# Reshaping a minibinder's interface with an M67 metallopeptidase

The binder covers a largely nonpolar surface on its target, a bacterial M67 family metallopeptidase. A target helix presents a proline and a phenylalanine beside a hydrophobic pocket, with charged residues farther along the helix and a second phenylalanine on a neighboring patch.

Target sequence: MLRIARSAQVQMLHHAIVGLPNEACGLLGGRFGDARVEAFVPCRNADDSAKTYSIGPDGFAAAERVFDPLGLDVVGVMHTHTHTDPYPSATDVAAADNPFLIGWQYVIVSLRDSEPMLRSWLLDGGTIVEVPVEIIAD

Starting binder, 80 residues: RRRRFFREFYRRFAPGPIDEEEVERFVEEADVGFPDVPDDAVGTVAGLRRLIRFLAVQGYSESLAEGAQKLLDELERAQQ

Backbone model:
Amino acid sequence: MLRIARSAQVQMLHHAIVGLPNEACGLLGGRFGDARVEAFVPCRNADDSAKTYSIGPDGFAAAERVFDPLGLDVVGVMHTHTHTDPYPSATDVAAADNPFLIGWQYVIVSLRDSEPMLRSWLLDGGTIVEVPVEIIAD
Amino acid sequence: RRRRFFREFYRRFAPGPIDEEEVERFVEEADVGFPDVPDDAVGTVAGLRRLIRFLAVQGYSESLAEGAQKLLDELERAQQ
Repeated sequence: MLRIARSAQVQMLHHAIVGLPNEACGLLGGRFGDARVEAFVPCRNADDSAKTYSIGPDGFAAAERVFDPLGLDVVGVMHTHTHTDPYPSATDVAAADNPFLIGWQYVIVSLRDSEPMLRSWLLDGGTIVEVPVEIIAD
Repeated sequence: RRRRFFREFYRRFAPGPIDEEEVERFVEEADVGFPDVPDDAVGTVAGLRRLIRFLAVQGYSESLAEGAQKLLDELERAQQ
């Protein structure tokens, strides 16, 4: 179970919509081991693409300015799929195949349908495991 | 200076032969990612932890993150 703060969820959905027609992305703030997203920082998609995303060093710096005073770590990443299900692509899985990313949450918001659909995944070691999401009031 | 630290770090831990264009690109990206970190703070425990996060978010080779972790482990051991 991944618990996402409602304010973070609202920000992710807003960022997803305003990023169209391109993929949007951002960084998830929390504490490792807590299975919680306490904050979200929207980032510019440095790829400027409807199919891929990257977070540049400016996005990283912006996220650190928010997370560091709150005592939060980067615990994962959010990105959107503009035309497909919120299921990780082969590219997403390949990018996650790194021992320093073990335990990261990969939140994907799909905008394929009129109602946005949010899912979260663990991609440790090239596996694909869905993590049920609960939105919590803050 | 933190740019000198980033340049020497990349040369030491990057995979494969040294490519000076990649070194300078890394230095420029790291400088953008560490705007609020004083020149002498990058090699501290906090600075190295931020470096590991930076390398992961930017998608750099795991050999660089391993290098940063190695430096962090050495520093923490020396403080015992």

Binder helix 3 forms the center of the interface. Its V57 sits among target L27, I55, F60 and W104, while its R50, R53 and F54 gather around target F60. Binder helix 2 covers target P57 and D58, the following loop reaches target A61 and R65, and binder helix 4 lies against target P99 and F100.

All structures and effects described here come from computational predictions, not measurements. Each candidate makes one replacement in the template, meaning the best binder so far, and is judged against it.

## 1. V57E

V57E produces much weaker predicted binding. The valine nestles among target L27, I55, F60 and W104, whereas the glutamate variant cannot be placed reliably on the target. A likely reason is the cost of stripping water from a charged group and burying it among nonpolar side chains. The template keeps V57.

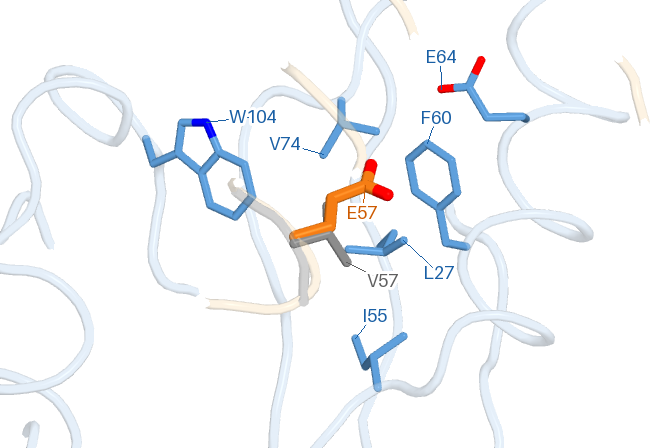
V57E overlaid on the template's pose, with the old side chain gray, the new one orange, and target L27, I55, F60, E64, V74 and W104 blue. The close-ups each come from a single predicted structure, whose polar contacts are dashed; some don't hold up in repeat predictions, and the text doesn't count them.

## 2. V32Y

With V32Y, modelled binding drops sharply. On binder helix 2, the valine rests against target P57 and D58. With tyrosine, no dependable bound arrangement emerges, which suggests that the ring is too large for this spot. Valine stays.

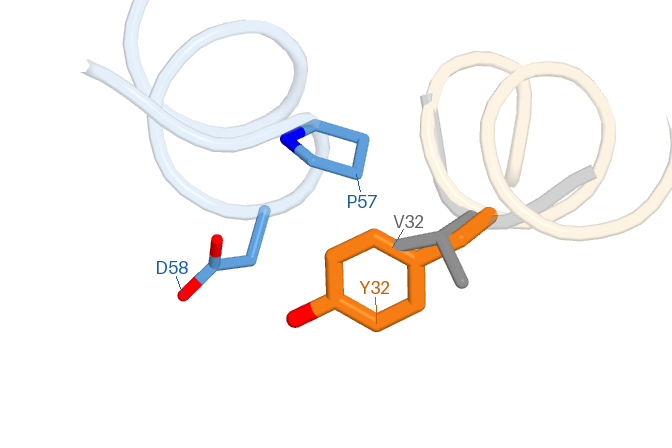
V32Y overlaid on the template's pose, beside target P57 and D58.

## 3. Y60S

For the Y60S variant, binding is predicted to deteriorate greatly. This binder loop tyrosine only grazes target N98, so its contacts do not explain why the serine variant lacks a clear binding position. The ring may support the binder's own fold, and it is retained.

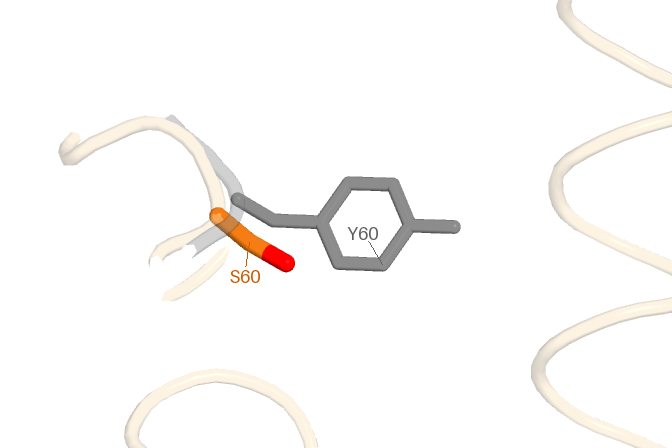
Y60S overlaid on the template's pose, with no target residue near enough to draw.

## 4. G33A

Between G33A and the template, the predicted advantage goes to the variant. The glycine in binder helix 2 only brushes target P57, F60 and A61, while alanine packs against F60. Elsewhere, binder R50 gains a salt bridge to target D68, and binder A56 meets target L101. The added methyl group plausibly fills a small gap and steadies the helix. G33A enters the template.

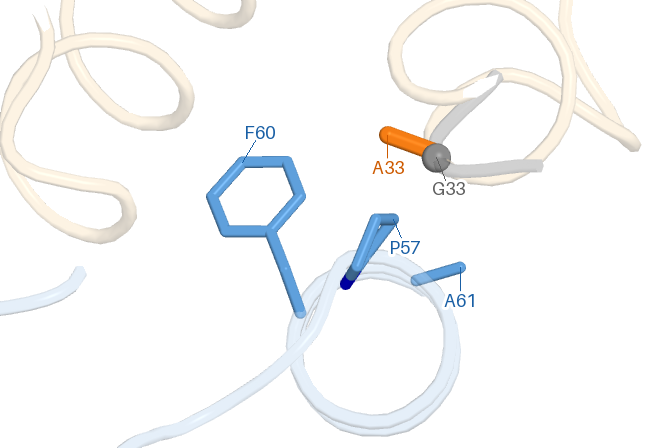
G33A with target P57, F60 and A61.

## 5. R50K

R50K, in binder helix 3, is predicted to disfavor binding. Lysine preserves the arginine's packing against target F60 and E64 but loses the salt bridge to target D68. Positive charge alone seems insufficient, perhaps because arginine reaches farther and offers a broader hydrogen-bonding group. The template keeps R50.

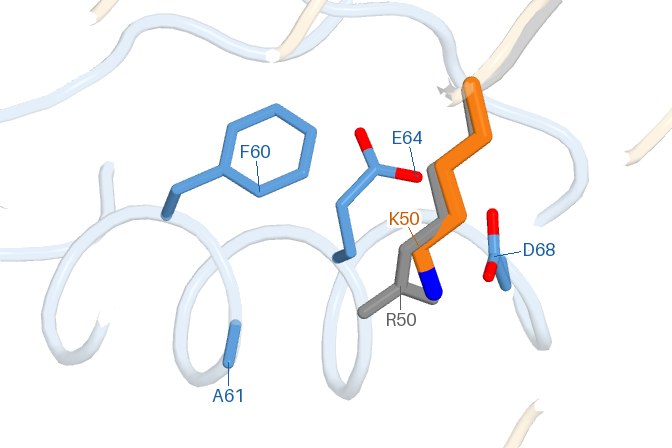
R50K with target F60, A61, E64 and D68.

## 6. V57I

What V57I produces is essentially unaltered predicted binding. Isoleucine touches target L27, I55, F60 and W104, just as valine does. The pocket that rejects glutamate apparently accepts a slightly larger hydrophobic side chain without rewarding it. Valine remains.

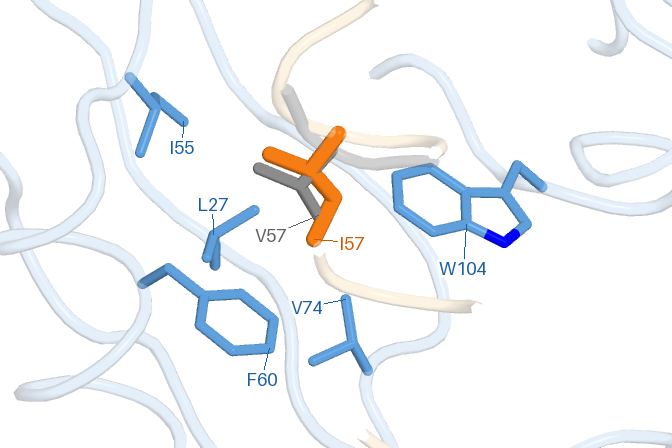
V57I among target L27, I55, F60, V74 and W104.

## 7. V32A

When V32A is tried, computed binding falls. Alanine still touches target P57 but no longer reaches D58. The bridge from binder R50 to target D68 also disappears, as does the packing of binder Q58 against target P57. Together with the tyrosine result, this points to a site suited to a medium-sized side chain, and V32 is kept.

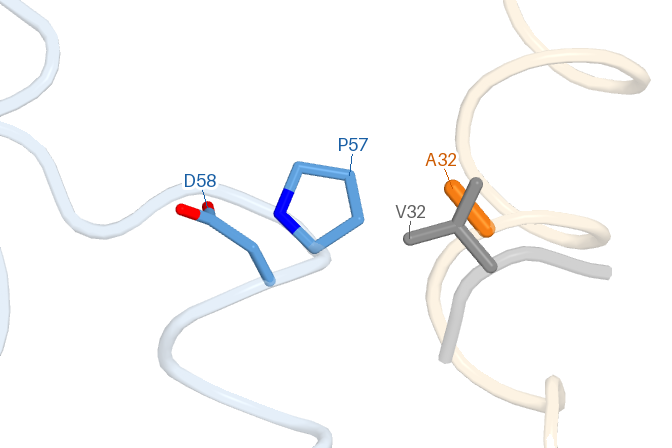
V32A with target P57 and D58.

## 8. D36N

For the D36N variant, predicted binding deteriorates severely. In the current template, this loop aspartate lies near the like-charged target D68, and asparagine instead packs against target E64. Removing a repulsion would ordinarily help, so these contacts do not account for the loss. The negative charge may still matter to target R65, its salt-bridge partner in the starting design. D36 stays.

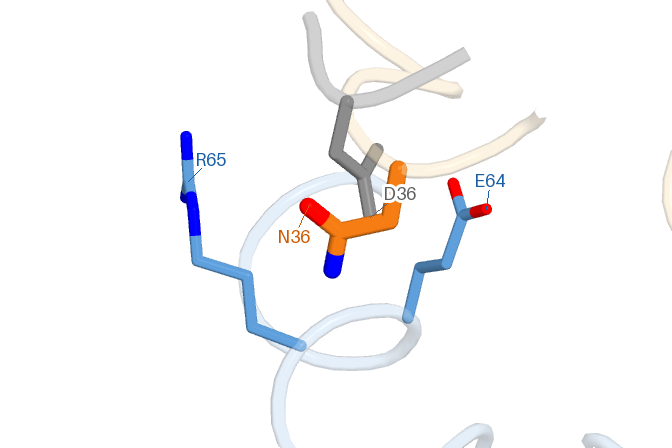
D36N with target E64 and R65.

## 9. R50N

Set against R50N, the template has a large predicted advantage. Arginine lies along target F60 and E64 and pairs with target D68, while the asparagine variant has no trustworthy placement. A short, neutral side chain probably sacrifices both the salt bridge and the packing that lysine preserves. R50 is retained.

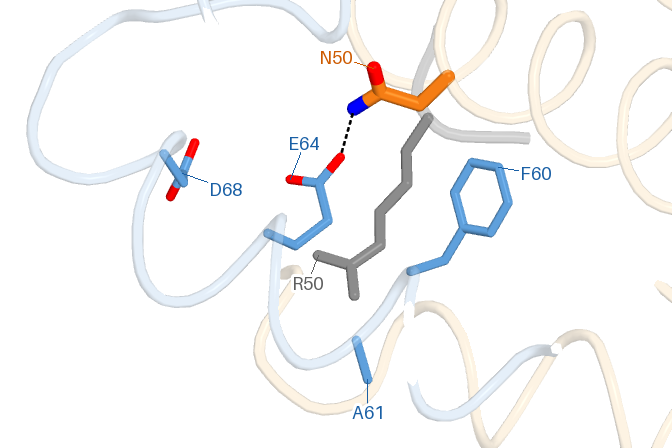
R50N with target F60, A61, E64 and D68.

## 10. A65S

A65S, in binder helix 4, has a roughly neutral influence on modelled binding. Both small side chains lean on target F100, and the added hydroxyl brings no evident benefit or penalty. The template keeps alanine.

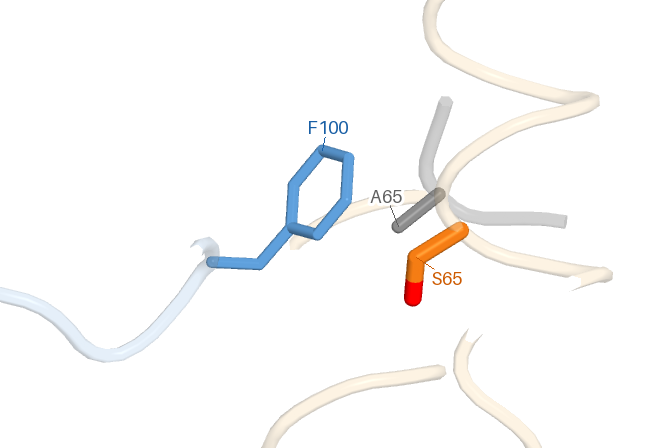
A65S beside target F100.

## 11. P35E

P35E produces tighter predicted binding. The binder's loop proline rests on target A61, and glutamate trades that contact for a salt bridge with target R65. A carboxylate likely suits this spot because it finds an opposite charge, which the nonpolar pocket around binder V57 does not supply. P35E joins G33A in the template.

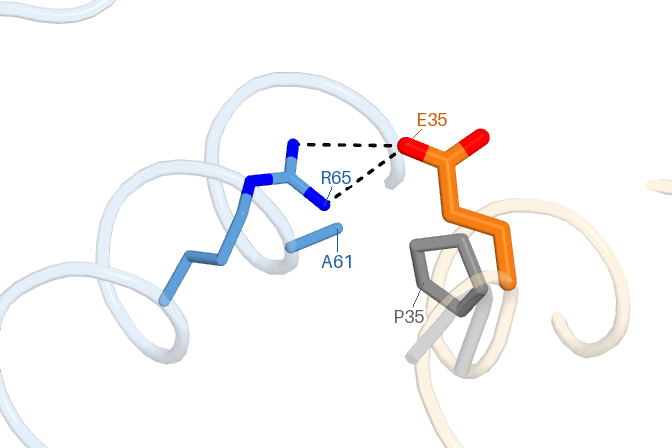
P35E with target A61 and R65.

## 12. Q58Y

With Q58Y, modelled binding falls steeply. The glutamine in binder helix 3 hydrogen-bonds to the backbone of target I55 and lies against target G56 and P57. The tyrosine variant's position on the target is uncertain, possibly because a rigid ring cannot fit so close to the target's main chain. The template is unchanged.

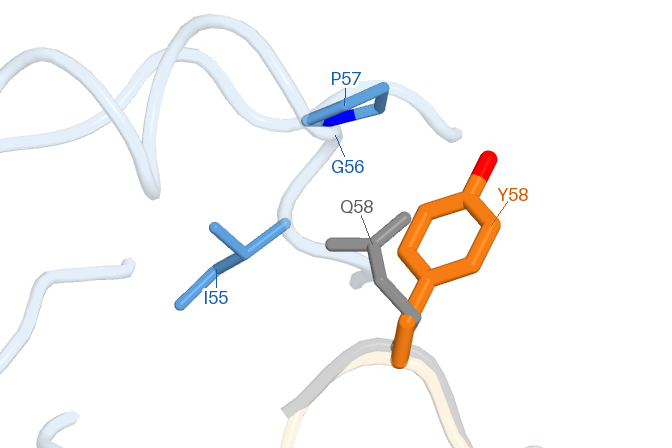
Q58Y with target I55, G56 and P57.

## 13. A33W

For the A33W variant, binding is expected to worsen greatly. Alanine now fits against target P57 and F60, and tryptophan leaves no convincing complex. The series of glycine, alanine and tryptophan suggests a gap with room for a methyl group but not a double ring. A33 stays.

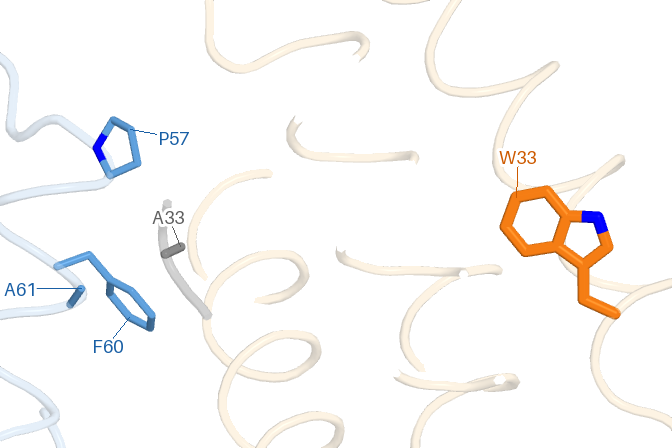
A33W overlaid on the template's pose, with target P57, F60 and A61.

## 14. E29T

Comparing E29T with the template, predicted binding favors the template. Either residue on binder helix 2 touches target P57, but in the variant binder F54 loses its contact with that proline. Threonine is a poorer helix former and may shift the local packing, although the contacts alone do not settle the cause. E29 is kept.

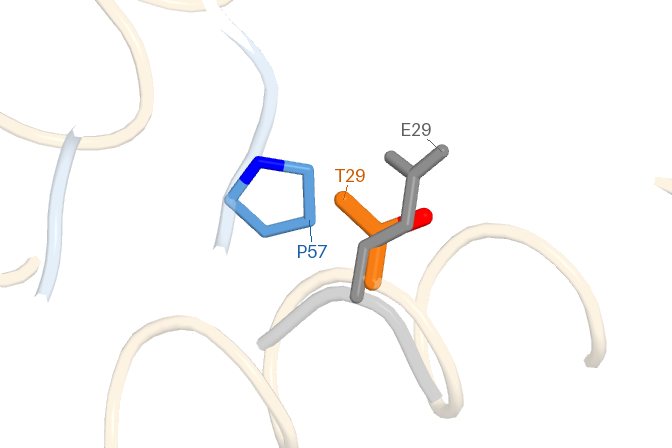
E29T beside target P57.

## 15. D36I

D36I, in the binder loop, disfavors binding in the prediction. Aspartate lies against target R65, whereas isoleucine meets target E64 and D68. Binder E35 gains packing against target A61 and R65, evidently without making up the difference. Both uncharged replacements at this position lose ground, which supports a role for the negative charge. D36 remains.

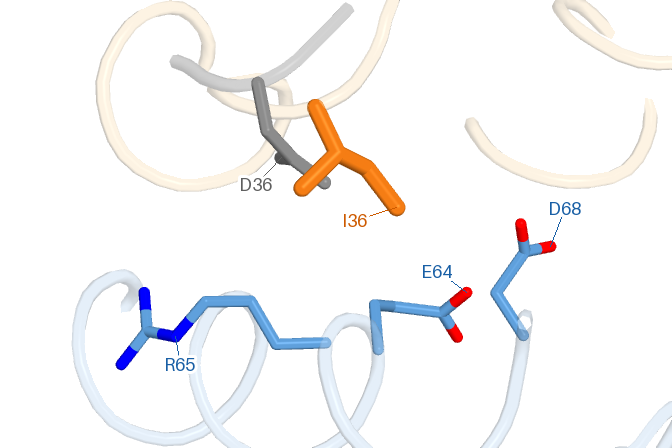
D36I with target E64, R65 and D68.

## 16. F54W

What F54W produces is far weaker predicted binding. The phenylalanine in binder helix 3 sits against target P57 and F60, but the tryptophan variant finds no well-defined position. Although both residues are aromatic, the larger ring system probably crowds this central site. The template keeps F54.

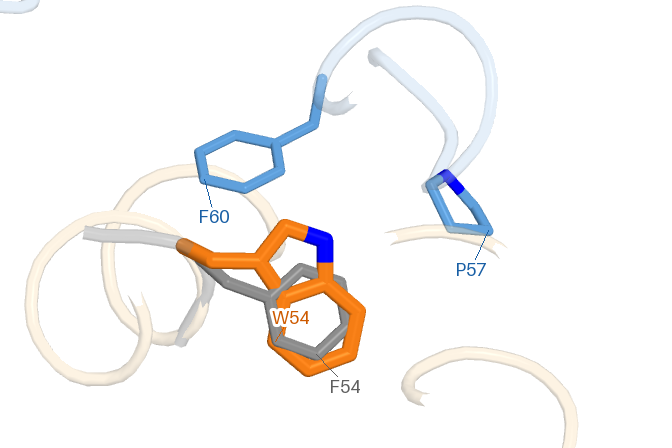
F54W overlaid on the template's pose, with target P57 and F60.

## 17. Q58L

When Q58L is tried, computed binding rises greatly. Leucine gives up the hydrogen bond to the backbone of target I55 and maintains the packing against target G56 and P57. Binder D36 regains its salt bridge with target R65, while binder F54 loses contact with target P57 and binder A56 with target L101.

These exchanges do not obviously add up to a large gain. One interpretation is that glutamine's hydrogen bond scarcely repays the cost of taking its amide out of water, whereas leucine covers the same surface with nonpolar atoms and avoids tyrosine's bulk. Q58L is carried forward with G33A and P35E.

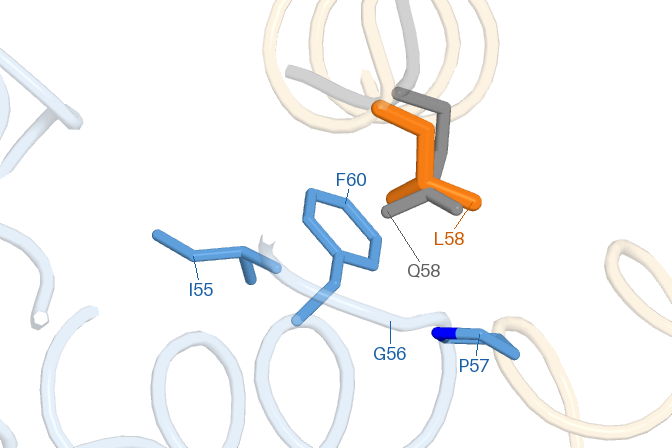
Q58L with target I55, G56, P57 and F60.

## 18. E62L

For the E62L variant, predicted binding stays about the same. The glutamate in binder helix 4 touches target P99, and leucine reaches target F100 as well. Meanwhile, binder D36 loses its packing and salt bridge with target R65, so the changes may cancel. E62 is retained.

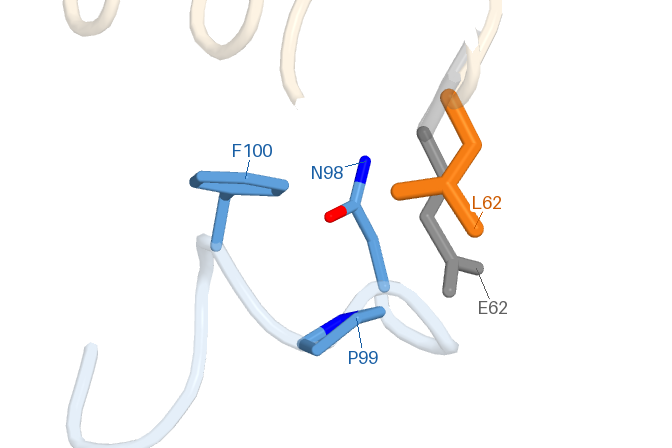
E62L with target N98, P99 and F100.

## What this target wants from a binder

The best design carries G33A, P35E and Q58L. It is predicted to bind far better than the starting design, with a confidently modelled interface.

Final binder: RRRRFFREFYRRFAPGPIDEEEVERFVEEADVAFEDVPDDAVGTVAGLRRLIRFLAVLGYSESLAEGAQKLLDELERAQQ

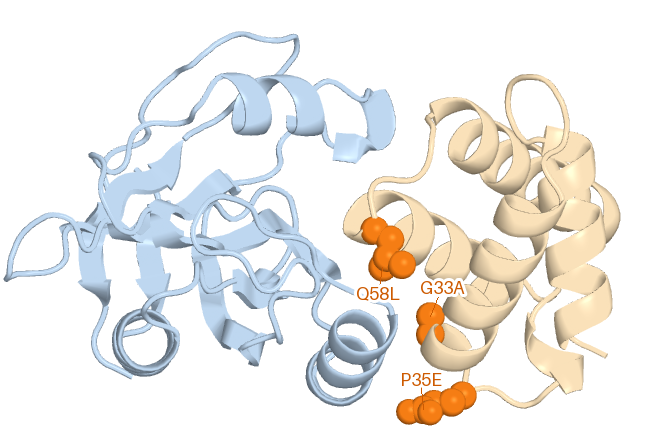
The whole final complex, with the target pale blue, the binder pale orange, and the side chains from G33A, P35E and Q58L as orange spheres.

At the center, the predictions favor closely fitted nonpolar side chains. The pocket of target L27, I55, F60 and W104 takes valine or isoleucine at binder position 57. Along target G56 to F60, the preferred binder residues are V32, A33, F54 and L58, with glutamate better than threonine at position 29.

Beside this core, the predictions favor complementary charges: binder E35 and D36 pair with target R65, and binder R50 and R53 with target E64. The patch at target P99 and F100 appears more tolerant, since the replacements tried at binder positions 62 and 65 change little.

On the binder, the predictions argue against burying a charge at 57, placing bulkier aromatic rings at 32, 33, 54 or 58, trimming V32, neutralizing D36, or shortening R50. They also favor keeping binder Y60, even though it makes almost no contact with the target.